Student: The target is glyceraldehyde-3-phosphate dehydrogenase from Rhabditida nematodes: MSKPKVGINGFGRIGRLVLRAAVEKDTVEVVAVNDPFINIDYMVYMFKYDSTHGRFKGDVHAEGGKLVVSTPGKATHHITVHNSKDPSEIAWSADGAEYVVESTGVFTTVEKASAHLKGGAKKVIISAPSADAPMFVMGVNEDKYDGANNHVISNASCTTNCLAPLAKVIHFYSRC

The starting minibinder is: GRESAVEREARAAFRNFKQRFGNLMKNRGKMSEEEFERRLRDLFAMIDRIPDEDEEVGERFYKLMNDDPEFKRQLKRLR

Folding the sequences together gives this model.
């Protein structure tokens, strides 16, 4: 079975946490990242020299407009970089991203986060509390998830433990 | 107004960051690589704190950083 393909919106502290966890655990394939303000060259150094999570122990570099990230013994992620300010203009489907993690803290309502669906994302996971998106926490209420009607959800957290729950959330929702 | 205050604060923060980054790069040869990387991580923590305190200031800070040719040249020297 292929790994779920994920896009990440935002390359601040939370987006870098999501990417780091994804490449270290290698349970999803990160295919795209968007940040309107941080270009690819700065992404390399911000990720490599991350003050919150320490020096990244794998390899990170820019090649051919892609962020290339790996950890020892794990698959290499070739990540298309977008620099769009408008989430509706991010062509997630062109990169094959089916799940988008909304990590900016700006698009935290269903209406705002749904802009990613216009770019071809099939599910959007807000990595923060949301005023109106259904909130699902693995081990608490995942049984209330309705895949036919829940296309924008919140995982309730913008903290350091996001990817283990995120991978479980993506796996759970891909079976529904 | 508010936009003008954001620009002033972002420009001041970027000047401070750029000066500290330049000084760190100038002195790289006078410290171990481990110490240099520690100081570099501390300096990049500014990049995270600015948007934590004021999102608009953070956005303008990143724009100033992206548009500054001198900083771009210095950043290439980190390779």
């Amino acid at each position: 079975m292929s790994k779920p393909k994920v896009g990440i919106n935002g390359f601040g502290r939370i987006g870098r946490l999501v990417l780091r966890a994804a490449v270290e655990k290698d349970t999803v394939e990160v295919v795209a990242v968007n940040d309107p303000f941080i270009n690819i060259d700065y992404m390399v150094y911000m990720f490599k020299y991350d003050s919150t999570h320490g020096r990244f122990k794998g390899d990170v570099h820019a090649e051919g407009g892609k962020l290339v990230v790996s950890t020892p013994g794990k698959a290499t992620h070739h990540i298309t970089v977008h620099n769009s300010k408008d989430p509706s203009e991010i062509a997630w489907s062109a990169d094959g991203a089916e799940y988008v993690v909304e990590s900016t803290g700006v698009f935290t309502t269903v209406e705002k986060a749904s802009a990613h669906l216009k770019g071809g994302a099939k599910k959007v996971i807000i990595s923060a509390p949301s005023a109106d998106a259904p909130m699902f926490v693995m081990g608490v209420n995942e049984d209330k998830y309705d895949g036919a009607n829940n296309h924008v959800i919140s995982n309730a957290s913008c903290t350091t433990n996001c990817l283990a729950p995120l991978a479980k959330v993506i796996h759970f929702y891909s079976r529904c | 107004g508010r936009e003008s205050a954001v620009e002033r604060e972002a420009r001041a923060a970027f000047r401070n960051f750029k000066q500290r980054f330049g000084n760190l790069m100038k002195n790289r040869g006078k410290m171990s690589e481990e110490e240099f990387e520690r100081r570099l991580r501390d300096l990049f923590a500014m990049i995270d704190r600015i948007p934590d305190e004021d999102e608009e200031v953070g956005e303008r800070f990143y724009k100033l950083m992206n548009d500054d040719p001198e900083f771009k040249r210095q950043l290439k020297r980190l390779r």

Where do they meet?

Tutor: Binder helices 2 to 4 cover an aromatic patch formed by the target's Phe37, Tyr42, Tyr45 and Tyr49, with its Arg13, Arg16 and Arg55 nearby. All structures and binding outcomes here are model predictions, not measurements.

Student: What happens with R41I, E55W and M65Y in the binder?

Tutor: Predicted binding is reduced. Originally, Arg41 lies against target Tyr49 and Ser51, Glu55 grazes target Val106, and Met65 packs and forms a backbone hydrogen bond with target Tyr42. The variant has no reliable pose, so the cause is unclear.

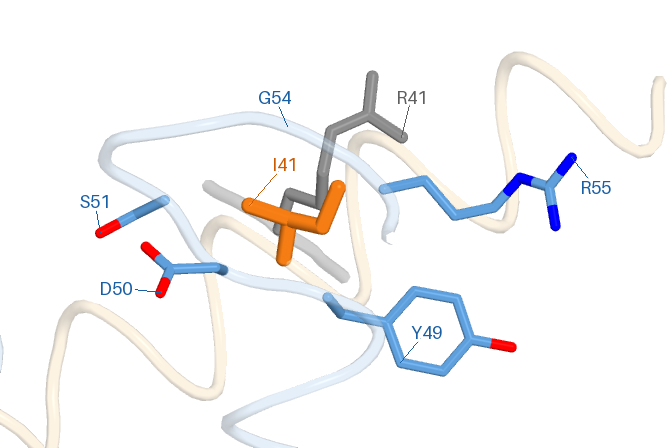
R41I near target Tyr49, Ser51 and Arg55, with the old side chain gray, the new orange and target residues blue. Dashes in these pictures mark polar contacts in a single prediction; a bond that most other predictions lack is treated as absent in the text.

Student: And A45Y, E59R and L75I?

Tutor: This scores below the start. The replacements alter a light touch on target Ser51, helix 3's contact with target Phe37, and helix 4's with target Tyr42 and Tyr45, respectively. The model cannot place the variant confidently.

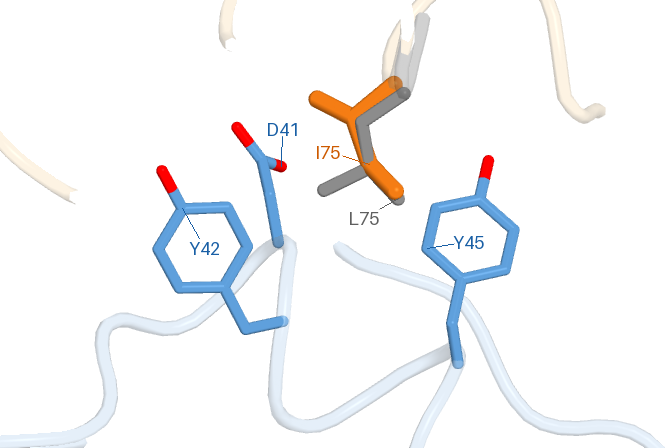
L75I beside target Asp41, Tyr42 and Tyr45.

Student: What about E37D alone?

Tutor: Predicted binding is essentially unchanged. The shorter acid on helix 2 loses contact with target Tyr49 but keeps the salt bridge to target Arg55, so either length seems to serve. We keep the starting design.

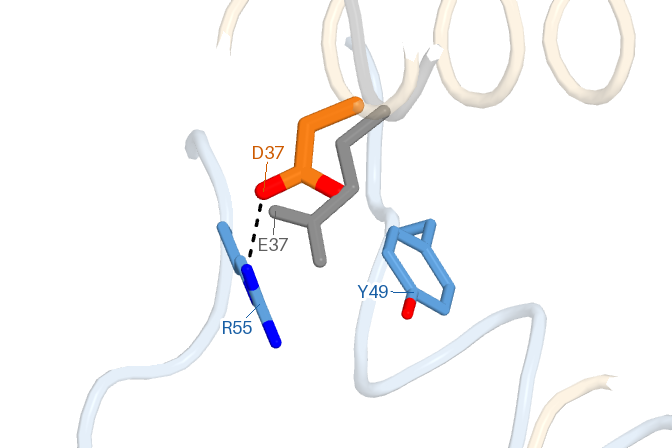
E37D with target Tyr49 and Arg55.

Student: How do E59W, Y62A and N66F fare?

Tutor: Computed binding goes down. The original residues, all on helix 3, meet target Phe37: Tyr62 also covers target Ile38, and Asn66 hydrogen-bonds to Phe37's backbone. Alanine lacks the ring and phenylalanine the polar group, which may matter, but no dependable pose emerges.

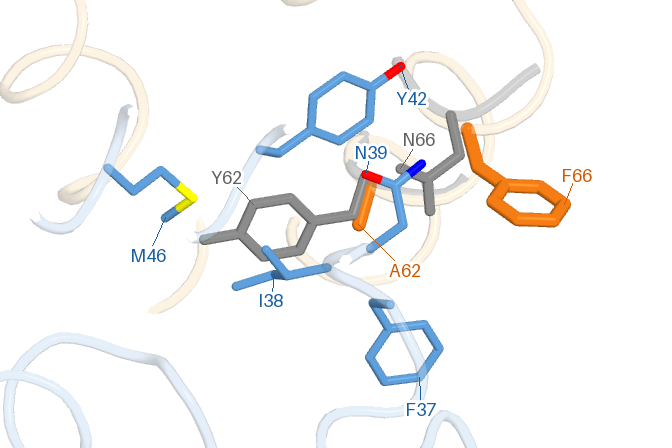
N66F and Y62A, laid onto the earlier pose, near target Phe37, Ile38 and Tyr42.

Student: What do E37K, R41V and F44Y do?

Tutor: The variant is expected to be a weaker binder. All three original residues rest on target Tyr49. Lysine also puts a positive charge where an acid paired with target Arg55, a plausible problem, though the new pose is uncertain.

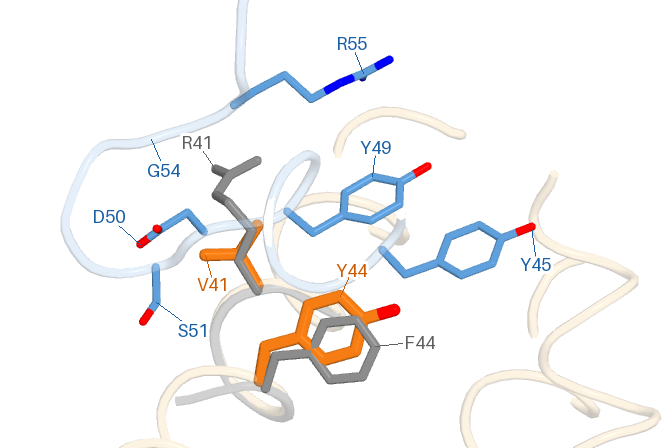
R41V and F44Y, laid onto the earlier pose, near target Tyr45, Tyr49 and Arg55.

Student: And A45G, E59Q and L75F?

Tutor: Predicted binding is greatly improved, making this the best design so far. Gly45 and Gln59 keep their predecessors' contacts. Phe75 retains target Tyr42 and Tyr45 and adds target Asp41, while binder Phe44 and Tyr62 gain target Met46. A broad ring may fill the space by the tyrosines better than leucine, but no replacement is isolated.

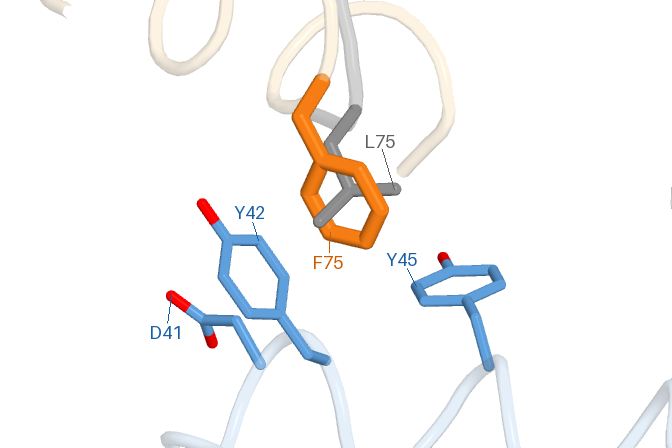
L75F with target Asp41, Tyr42 and Tyr45.

Student: From there, what about E37L, D52N and F75K?

Tutor: Computed binding drops sharply, and the pose is unreliable. The replacements remove the acids that pair with target Arg55 and Arg13, plus the ring against the target's tyrosines. Any of these losses could contribute.

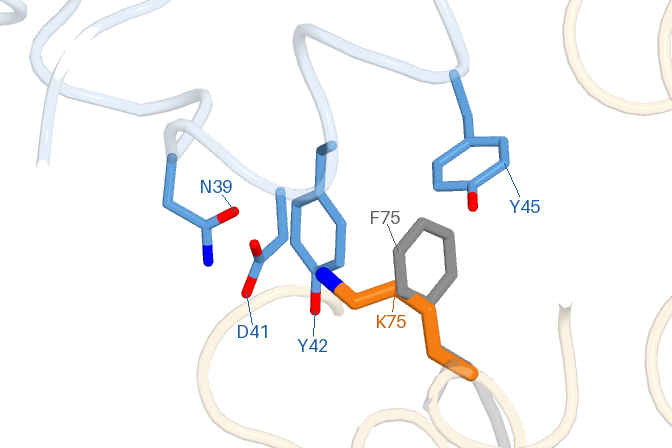
F75K, laid onto the earlier pose, near target Asp41, Tyr42 and Tyr45.

Student: What does D48Y do?

Tutor: It scores far below the best design so far. Asp48, on helix 2, forms a salt bridge with target Arg16. With tyrosine there is no trustworthy pose, suggesting that this spot needs the charge, a small side chain, or both.

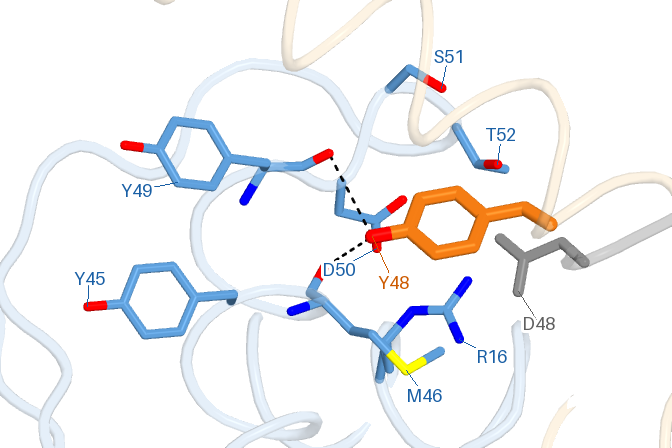
D48Y near target Arg16, Met46 and Asp50.

Student: How about Y62F and K63E?

Tutor: Predicted binding stays about level. Phe62 keeps tyrosine's contacts with target Phe37, Ile38 and Met46. Position 63 previously had no steady contact, and its glutamate now reaches target Phe37 and pairs with target Lys85. However, binder Phe44 loses target Tyr49, perhaps offsetting that. Neither replacement is kept.

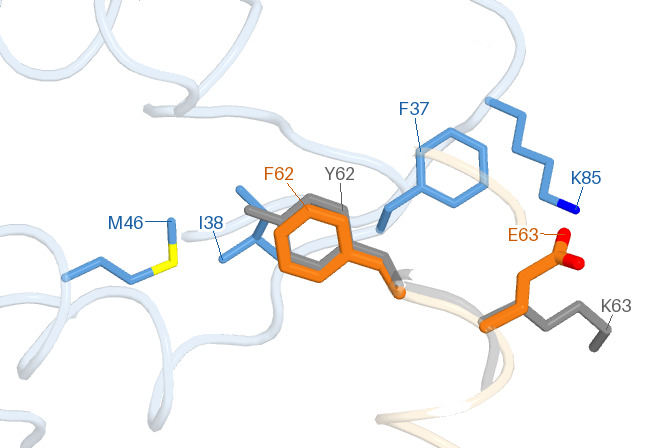
Y62F and K63E with target Phe37, Ile38, Met46 and Lys85.

Student: And R41M?

Tutor: Computed binding goes up, and Met41 is carried forward. In the preceding design, this helix 2 arginine packs only against target Tyr49, while methionine also reaches target Gly54 and Arg55. A flexible, uncharged chain probably sits more easily beside that positive residue. Isoleucine and valine are uncharged too, but they are shorter, branched and seen only with other replacements.

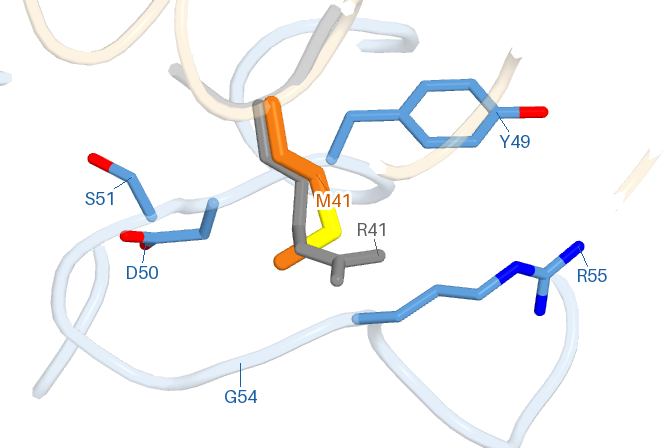
R41M with target Tyr49, Gly54 and Arg55.

Student: What happens with D52K?

Tutor: Predicted binding is reduced. Asp52, on helix 2, forms a salt bridge with target Arg13, which lysine only brushes. Exchanging attraction for like charges is the likely cost.

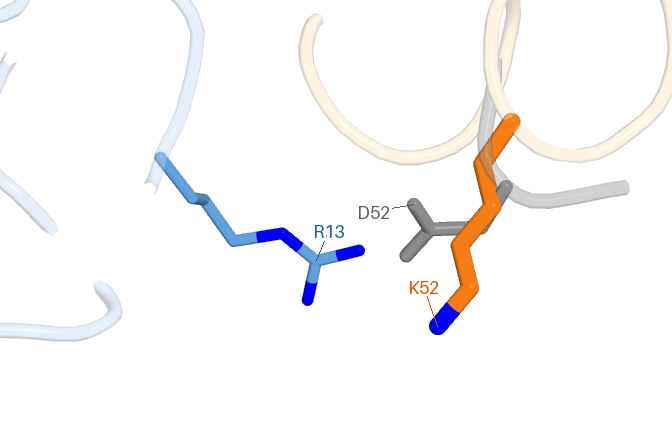
D52K beside target Arg13.

Student: What about E55Q, K72M and L78F?

Tutor: That variant is expected to be a much weaker binder. Gln55 trades a faint touch on target Val106 for a hydrogen bond to target Thr104's backbone. On helix 4, Met72 still skims target Tyr42 and Phe78 still meets target Tyr45. Elsewhere, binder Asn66 gains a hydrogen bond to target Tyr42, and binder Arg79 reaches target Asp41.

Student: What is lost?

Tutor: Binder Asp52's salt bridge to target Arg13, Met65's hydrogen bond to target Tyr42, and Phe44's packing on target Tyr49. These may outweigh the gains, though no single replacement can be blamed.

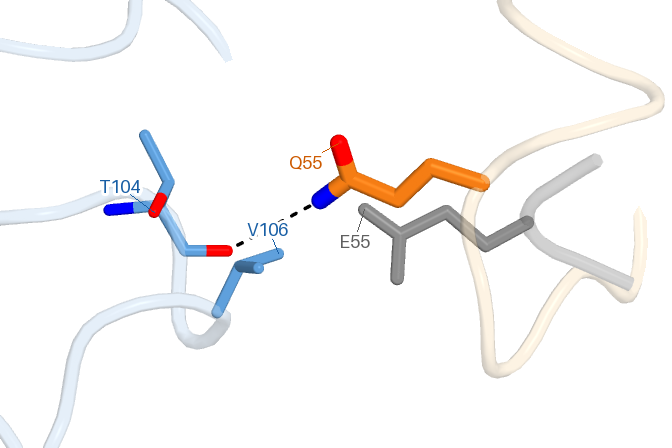
E55Q near target Thr104 and Val106.

Student: And F17Y with Y62F?

Tutor: Computed binding goes down, which the contacts do not explain. Position 17, on helix 1, has no steady target contact either way, and Phe62 keeps the same partners. Since Y62F appeared in a neutral pair earlier, Tyr17 might disturb the binder's own packing, but that is conjecture.

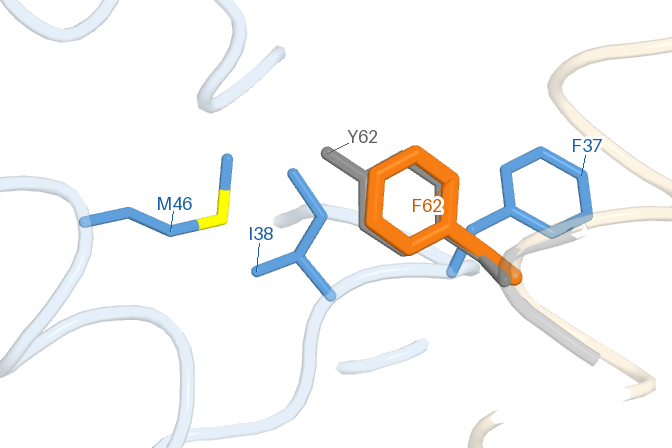
Y62F with target Phe37, Ile38 and Met46.

Student: How do F71Y, F75S and R79S fare?

Tutor: They score below the best design so far. Tyr71 only grazes target Tyr42, where phenylalanine packed. Ser75 touches target Tyr45 and makes a backbone hydrogen bond to it, but gives up target Asp41 and Tyr42. Ser79, in the tail, remains marginal. Other binder residues move onto Tyr42, yet Met65 loses its hydrogen bond there. Thinner nonpolar cover from helix 4 is a reasonable explanation.

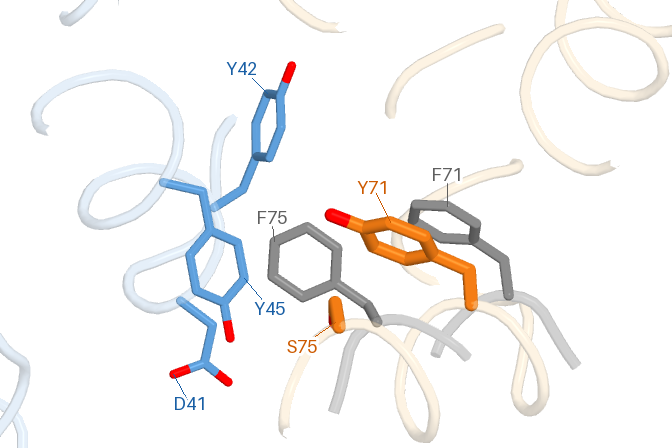
F75S and F71Y with target Asp41, Tyr42 and Tyr45.

Student: What about E37D with F44A?

Tutor: Predicted binding is improved, and both are kept. Asp37 preserves the salt bridge to target Arg55. Ala44 gives up target Tyr49, still meets target Tyr45 and Met46, and gains a backbone hydrogen bond to Tyr45. Binder Leu40 gains one too, and Ile47 reaches Met46 as Tyr62 leaves it. Removing the ring may let helix 2 settle closer. E37D alone was neutral, which points toward F44A, although that comparison used the starting design.

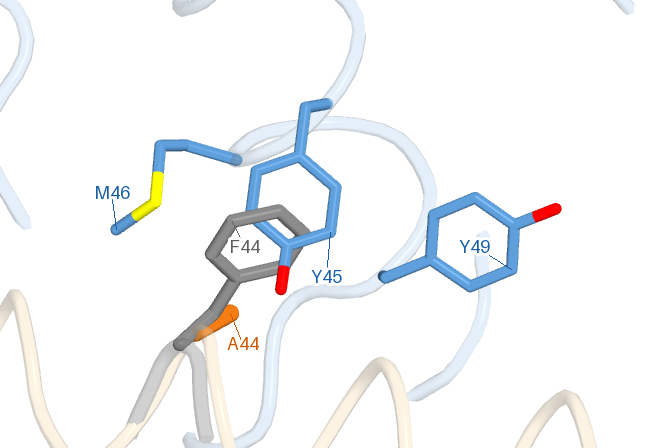
F44A with target Tyr45, Met46 and Tyr49.

Student: Which design is best overall?

Tutor: This last one, which scores far above the start and has a confidently modelled interface. It carries E37D, R41M, F44A, A45G, E59Q and L75F: GRESAVEREARAAFRNFKQRFGNLMKNRGKMSEEEFDRRLMDLAGMIDRIPDEDEEVGQRFYKLMNDDPEFKRQFKRLR

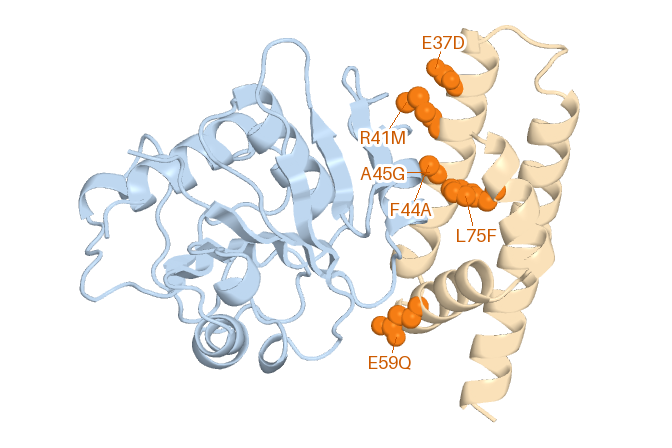
The final complex, target pale blue and binder pale orange, with side chains that differ from the start as orange spheres.

Student: So what does this target want from a binder?

Tutor: The predictions favor nonpolar cover for its aromatic patch and acids for its arginines. The target's Tyr42 and Tyr45 take binder Phe71, Phe75, Met65 and Leu78, with Leu40 and a small Ala44 close against Tyr45. An aromatic ring at binder position 62 covers target Phe37 and Ile38, and flexible, uncharged Met41 suits target Tyr49, Gly54 and Arg55. Acids at binder positions 37, 48 and 52 pair with target Arg55, Arg16 and Arg13, respectively.

The clearest things to avoid are tyrosine at binder position 48 and lysine at 52. Polar residues at 75 and loss of the acid at 37 also look unfavorable, though that evidence comes only from combined replacements.